Scientist: The surface this minibinder covers belongs to a DUF4325 domain-containing protein from Clostridium.

The target sequence is MKIEKINVLCKYSINIEKNKFIIKGDGLFSKEDAEDYIKIFQNAIKTTDVKDLILIIDNGQFRMSFPDTKSFYENVCNAYINAEFKEKYIIMPENDIAKIQIRKNADRIFDYIKVISDINVIE

The starting binder is DALKEWIKDMIELAEELLENGDEETVEENFNSMFKDIEIILEYLLRDKDEEEKKEYKKIFKELMKKLGELLAEFLIKNQ

Structure prediction before any mutation:
């Protein structure tokens, strides 16, 4: 399965290859982009048997979110945490402001999901 | 409102970067932040009337001024 959305200031995708479910969010997210991001993730896990898949949350090229997106972090955290994947990993942004933004708004995620430097550290 | 809270959050992010950041990368990160904030403003203005545009531009100008002051203070202190 491969889903890709290209918007004005961001790009996001789901790619299921082998035993990995890779969700990637790049760029600057408006409220609408963030809502659609969560929607495509929820639809994908609803229509895919994920229990044997490894979730890779690739934030490497995420930059920041717009005003009025505070609930996005709470909702996406819940979606990731509650999804019944075999294992779950997160790649933090290269951008330091984006790292801090995630840590401030979604710190809870690190109790459930391990940080990795890139996808190649997972077999 | 959401904009005012976001402005406050941007300032807090910058302050945390200055507290924990490496001097070598701090200026680069602020420049990236300035660029992204300008892009966000341009996008937000595309569907605003002239009165709202003026208000948004004023708020963002004050934000950029505050962030610039924080960076300048950091760079002077670490010379």
């Amino acid at each position: 399965m491969k889903i890709e959305k290209i918007n004005v200031l961001c790009k996001y995708s789901i790619n299921i290859e082998k035993n990995k479910f890779i969700i990637k969010g790049d760029g600057l997210f408006s409220k609408e982009d963030a809502e659609d991001y969560i929607k495509i993730f929820q639809n994908a896990i609803k229509t895919t048997d994920v229990k044997d898949l490894i979730l890779i949350i690739d934030n490497g090229q995420f930059r920041m979110s717009f005003p009025d997106t505070k609930s996005f972090y709470e909702n996406v955290c819940n979606a990731y945490i509650n999804a019944e994947f075999k294992e779950k990993y997160i790649i933090m942004p290269e951008n330091d402001i984006a790292k801090i933004q995630i840590r401030k708004n979604a710190d809870r995620i690190f109790d459930y999901i391990k940080v990795i430097s890139d996808i190649n550290v997972i077999e | 409102d959401a904009l005012k809270e976001w402005i406050k959050d941007m300032i807090e992010l910058a302050e945390e970067l200055l507290e924990n950041g490496d001097e070598e990368t701090v200026e680069e990160n602020f420049n990236s932040m300035f660029k992204d904030i300008e892009i966000i403003l341009e996008y937000l203005l595309r569907d605003k009337d002239e009165e709202e545009k003026k208000e948004y531009k004023k708020i963002f100008k004050e934000l950029m001024k505050k962030l610039g002051e924080l960076l300048a203070e950091f760079l002077i202190k670490n010379q």

What does that surface offer?

Colleague: A hydrophobic loop patch, including target L28, M64, F66 and P67, lies beside a helix bearing I97 and I100. Charged residues border both, and two binder helices lie across them. Nothing here is measured: a model predicts every structure and every effect on binding.

Scientist: The first trial changes the binder by M33W+D36S+L44R. What happens?

Colleague: It is expected to be a much weaker binder than the start. Binder M33 rests on target I97, D36 pairs with target R63, and L44 covers target F66 and P67. The mutant cannot be placed reliably, so blame is hard to assign, though added bulk and charge may suit these hydrophobic spots poorly.

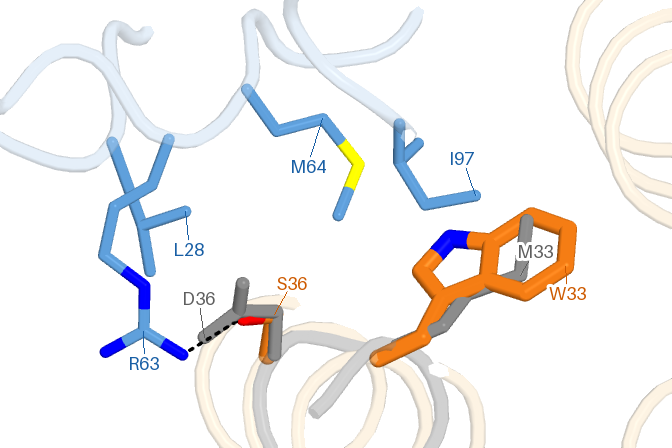
Binder D36S and M33W with target L28, R63, M64 and I97, showing old side chains in gray, new ones in orange and target residues in blue. Dashes in these pictures mark polar contacts in a single prediction; a bond that most other predictions lack is treated as absent in the text.

Scientist: What about A2Q+D36E?

Colleague: A weaker binder is expected. Binder Q2 still touches target D68. The longer E36 keeps the salt bridge to target R63 but leaves L28, and binder S32 loses its hydrogen bond to R63. Keeping the charge may not preserve the fit.

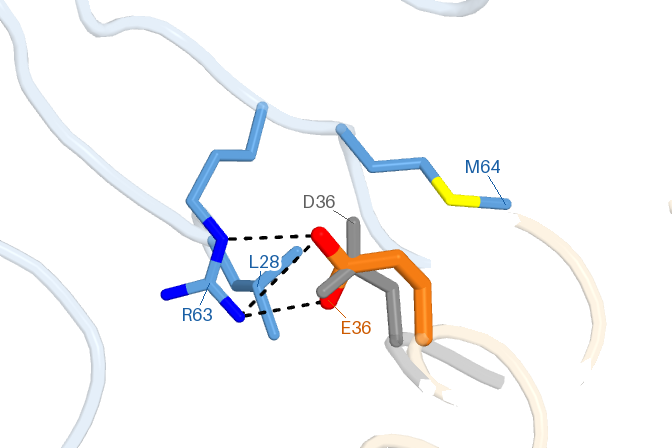
Binder D36E with target L28, R63 and M64.

Scientist: And L3Y+S32W+I40Y?

Colleague: Expect a binder about as strong as the start. Binder Y3 stays on target P67, W32 trades hydrogen bonds for packing against target R63, and Y40 keeps target F66 while exchanging M64 for S30. The new packing may offset what is lost.

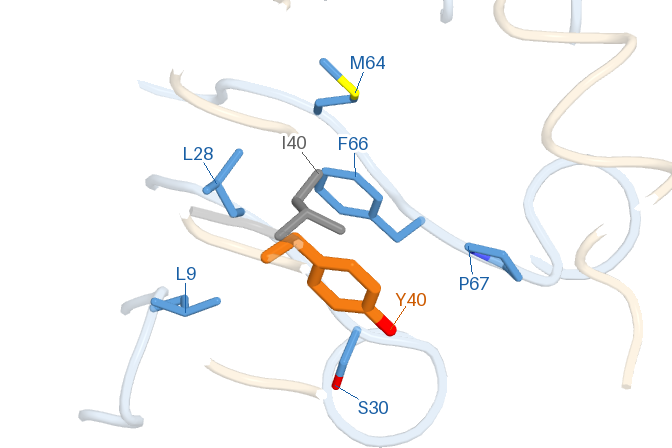
Binder I40Y with target L28, S30, M64 and F66.

Scientist: How does L3V+S32A fare?

Colleague: No real change in strength is expected. Binder V3 still reaches target P67. Alanine removes the hydroxyl through which binder S32 bonds to target R63 and N95, suggesting those bonds are dispensable.

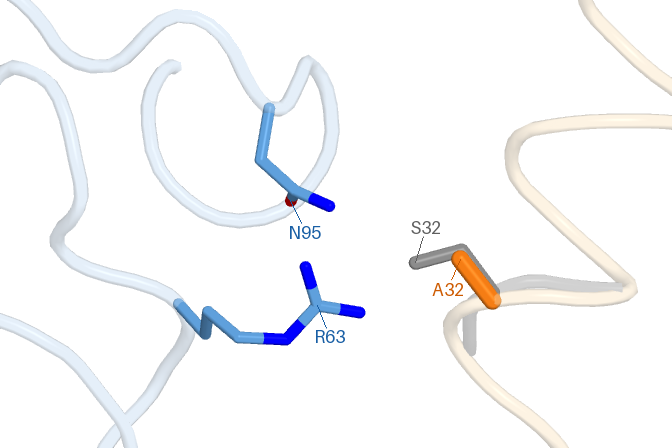
Binder S32A with target R63 and N95.

Scientist: What comes of E5F+E12R?

Colleague: This is expected to be a weaker binder. The two glutamates form salt bridges with target K70 and K104, respectively. Binder F5 finds no lasting partner, while R12 puts a positive charge beside target K104, where repulsion is plausible.

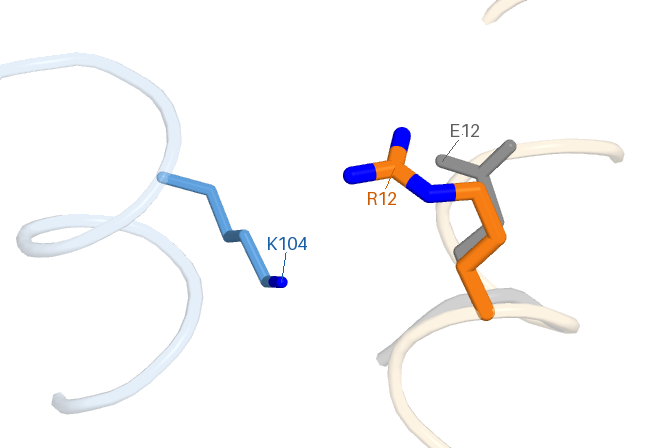
Binder E12R with target K104.

Scientist: And E16S+M33I?

Colleague: The expectation is a weaker binder. Binder S16 still touches target I100 but has no charge to pair with R103. Binder I33 retains target I97, so the missing salt bridge is the more visible explanation, though the mutations aren't separated.

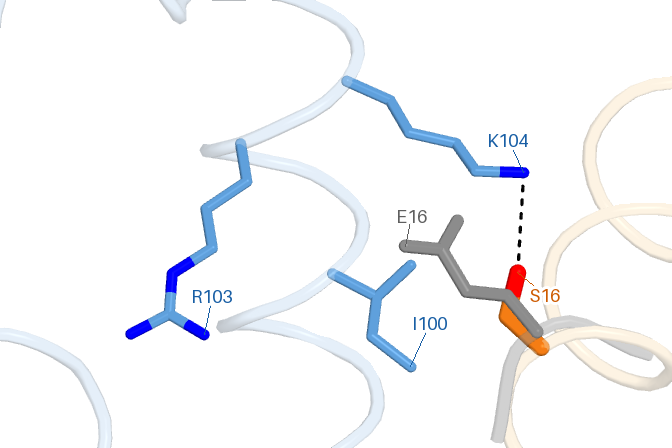
Binder E16S with target I100, R103 and K104.

Scientist: What does E5K+L17V do?

Colleague: It gives what is expected to be a weaker binder. Reversing the charge at binder position 5 ends the pairing with target K70. The shorter V17 only grazes target I97 and I100, which leucine covers. Either loss could matter.

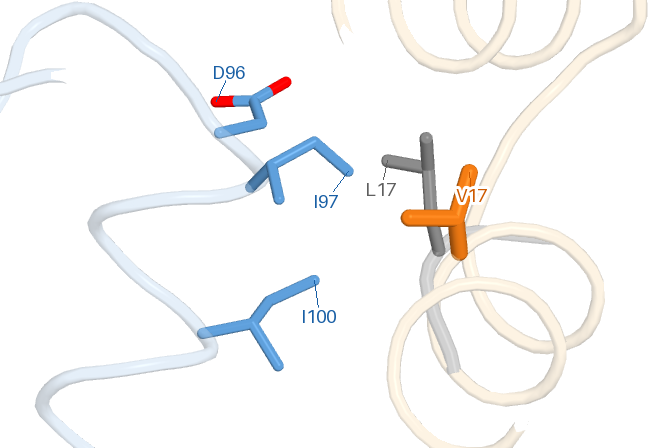
Binder L17V with target D96, I97 and I100.

Scientist: Next is E16P+D36T.

Colleague: Expect a far weaker binder. Both salt bridges go, to target R103 and R63, although binder T36 keeps a hydrogen bond to R63. Proline also lacks the backbone NH that a helix needs, so it may distort the binder's first helix.

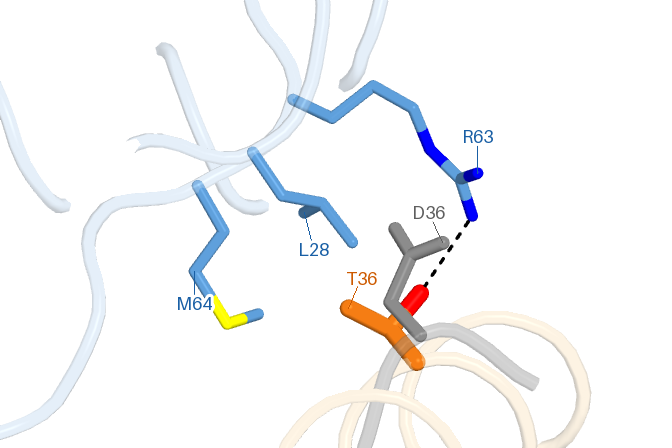
Binder D36T with target L28, R63 and M64.

Scientist: How about L3M+T25Y+D36Q?

Colleague: It is expected to be about as strong a binder as the start. Binder M3 keeps target P67, and Y25 hydrogen-bonds to target D96 as binder N29 lets go. Binder Q36 gives up the salt bridge but packs against target R63 and bonds to the M64 backbone, which may compensate.

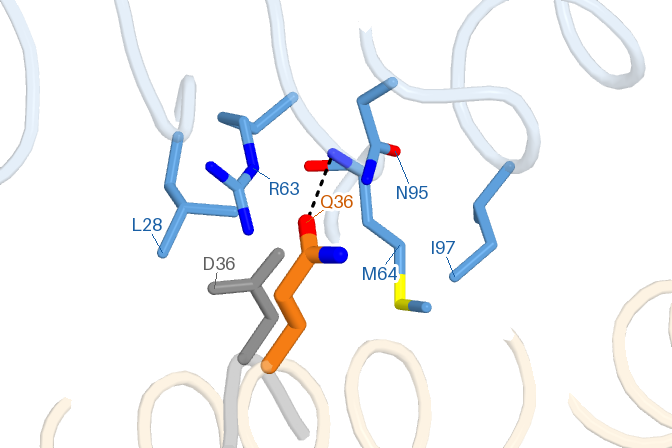
Binder D36Q with target L28, R63 and M64.

Scientist: And E5H+M33I+D36L?

Colleague: A weaker binder than the start is expected. Binder H5 loses target K70, while I33 stays on target I97. Binder L36 touches target L28 and I97 but offers R63 no polar partner. Binder I40 and L44 also lose some packing, so the cost may be spread out.

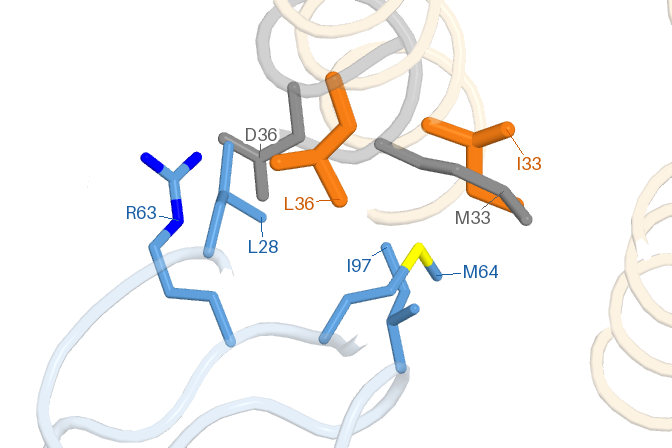
Binder D36L and M33I with target L28, R63, M64 and I97.

Scientist: What happens with M10Q+T25R?

Colleague: This is expected to be a stronger binder, and it replaces the start as the best design so far. Binder T25 hardly reaches target D96, whereas the long, positive arginine forms a salt bridge with it and bonds to the target's E94 backbone. Binder position 10 only brushes the target either way, so arginine is the likelier contributor, though it isn't isolated.

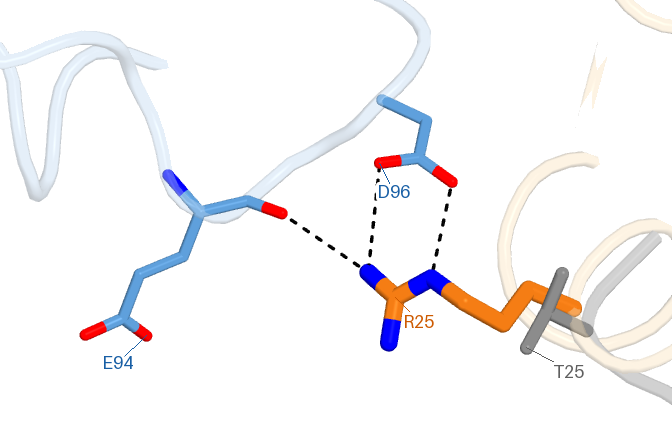
Binder T25R with target E94 and D96.

Scientist: On that design, what about L13S+L17A+I40P?

Colleague: A much weaker binder is expected, with no dependable bound structure. The two leucines cover target I97 and I100, and binder I40 covers target M64 and F66. Shrinking the leucines probably strips away hydrophobic packing, while proline may disrupt the binder's second helix.

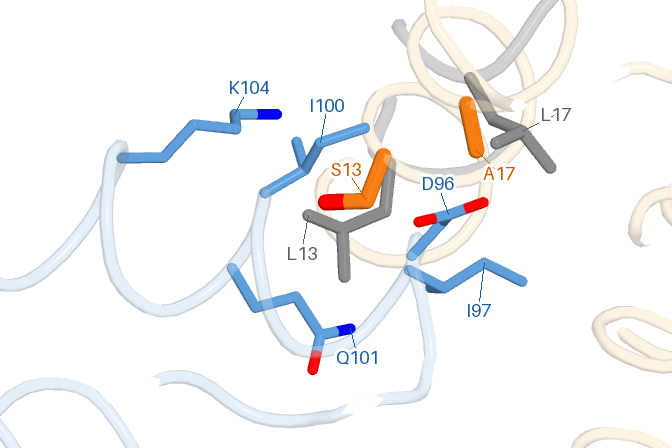
Binder L13S and L17A with target I97, I100, Q101 and K104.

Scientist: And D9E+L13I?

Colleague: Expect a stronger binder, now the best design so far. Binder position 9 exchanges a salt bridge with target K70 for a hydrogen bond to N105. Binder I13 keeps target I97, I100 and Q101 and adds K104. The fit along the target helix may improve through either mutation.

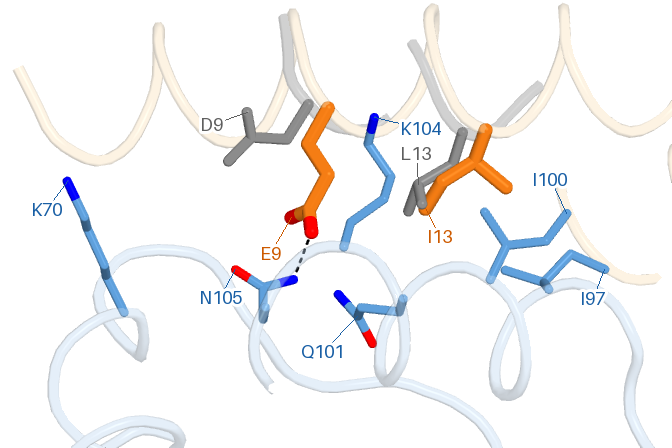
Binder L13I and D9E with target K70, I97, I100, K104 and N105.

Scientist: From there, how does E9K+E16D fare?

Colleague: It is expected to be a weaker binder. Binder K9 still bonds to target N105. The shorter D16 switches from target R103 to K104, which binder E12 then loses. Two salt bridges become one, suggesting that reach matters alongside charge.

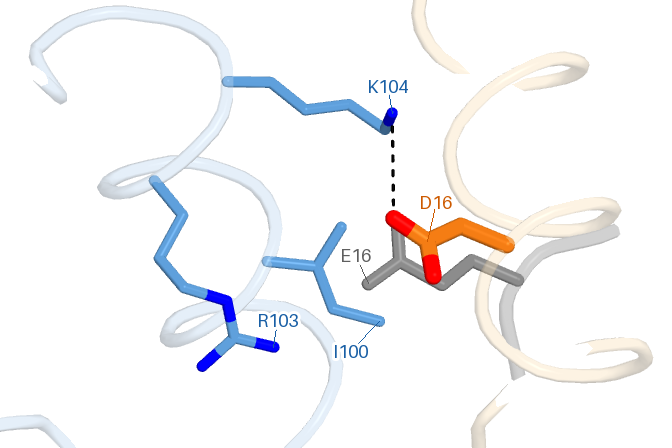
Binder E16D with target I100, R103 and K104.

Scientist: What about E12D+I40N?

Colleague: We expect a binder on a par with the best design so far. Binder D12 falls short of target K104, but binder E16 takes up that salt bridge. Binder N40 keeps target F66 and loses M64, which binder W6 now touches. Neighbours seem to fill the gaps.

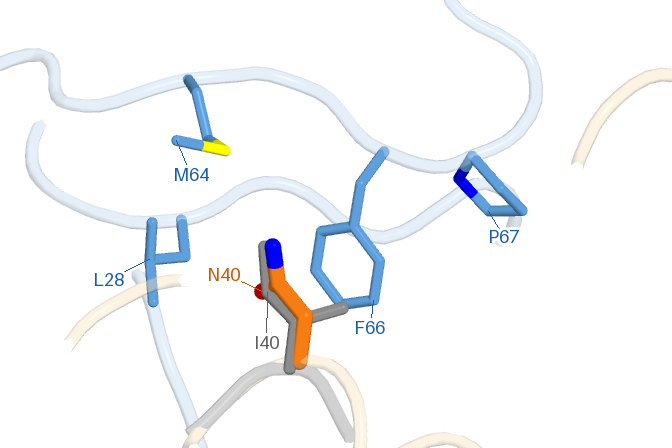
Binder I40N with target L28, M64, F66 and P67.

Scientist: And W6F+R25S?

Colleague: Its expected strength is about unchanged. Binder F6 cannot make tryptophan's hydrogen bond to the target's S65 backbone, but it keeps F66 and P67 and adds M64. Binder S25 loses target D96. Either the new packing compensates, or that salt bridge matters less than it seemed.

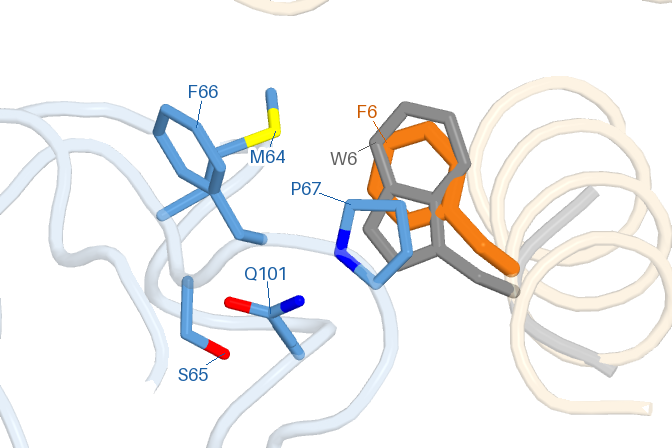
Binder W6F with target M64, S65, F66 and P67.

Scientist: What comes of A2P+L17I+G21Y?

Colleague: This is expected to be a stronger binder and becomes the best design so far. Binder P2 stays on target D68, near the start of the helix, where proline is more easily accommodated. Binder I17 covers target I97 and I100 but leaves D96. In the binder's loop, Y21 lays a ring against target D96, where glycine makes no lasting contact. That extra surface may help, but the three mutations share the result.

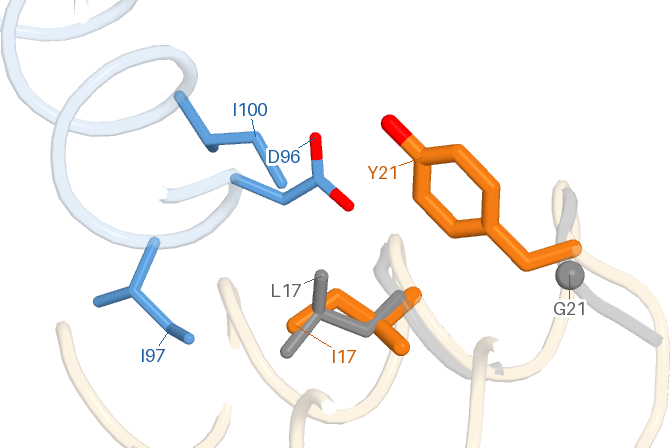
Binder L17I and G21Y with target D96, I97 and I100.

Scientist: Which design is best overall?

Colleague: That one, carrying A2P+D9E+M10Q+L13I+L17I+G21Y+T25R. It is expected to be a far stronger binder than the start, and its interface is predicted with confidence.

Its sequence is DPLKEWIKEQIEIAEEILENYDEERVEENFNSMFKDIEIILEYLLRDKDEEEKKEYKKIFKELMKKLGELLAEFLIKNQ

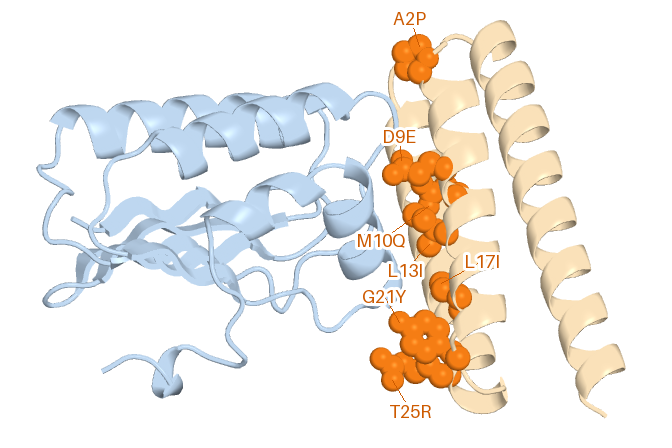
The final complex, with the target pale blue, the binder pale orange and side chains that differ from the start as orange spheres.

Scientist: So what does this target want from a binder?

Colleague: The predictions favor hydrophobic cover on both patches, although every trial combines mutations, so individual preferences remain inferences. Binder positions 13 and 17 suit isoleucine or leucine against target I97 and I100, with methionine at 33 alongside. An aromatic at binder position 6, together with I40, Y43 and L44, covers the region around target F66. Binder positions 3 and 32 are forgiving, and 40 tolerates tyrosine or asparagine.

Around the edges, they favor binder glutamates at 16 for target R103, at 12 for K104 and at 9 for N105. Binder position 36 suits aspartate, or possibly glutamine, beside target R63. Binder Y21 and R25 suit target D96, though the arginine appears replaceable.

They argue against small side chains at binder positions 13 and 17, proline in mid-helix, and a positive charge facing target K104. Replacing binder E5, E16 or M33 also calls for caution, since every trial doing so is predicted to give a weaker binder.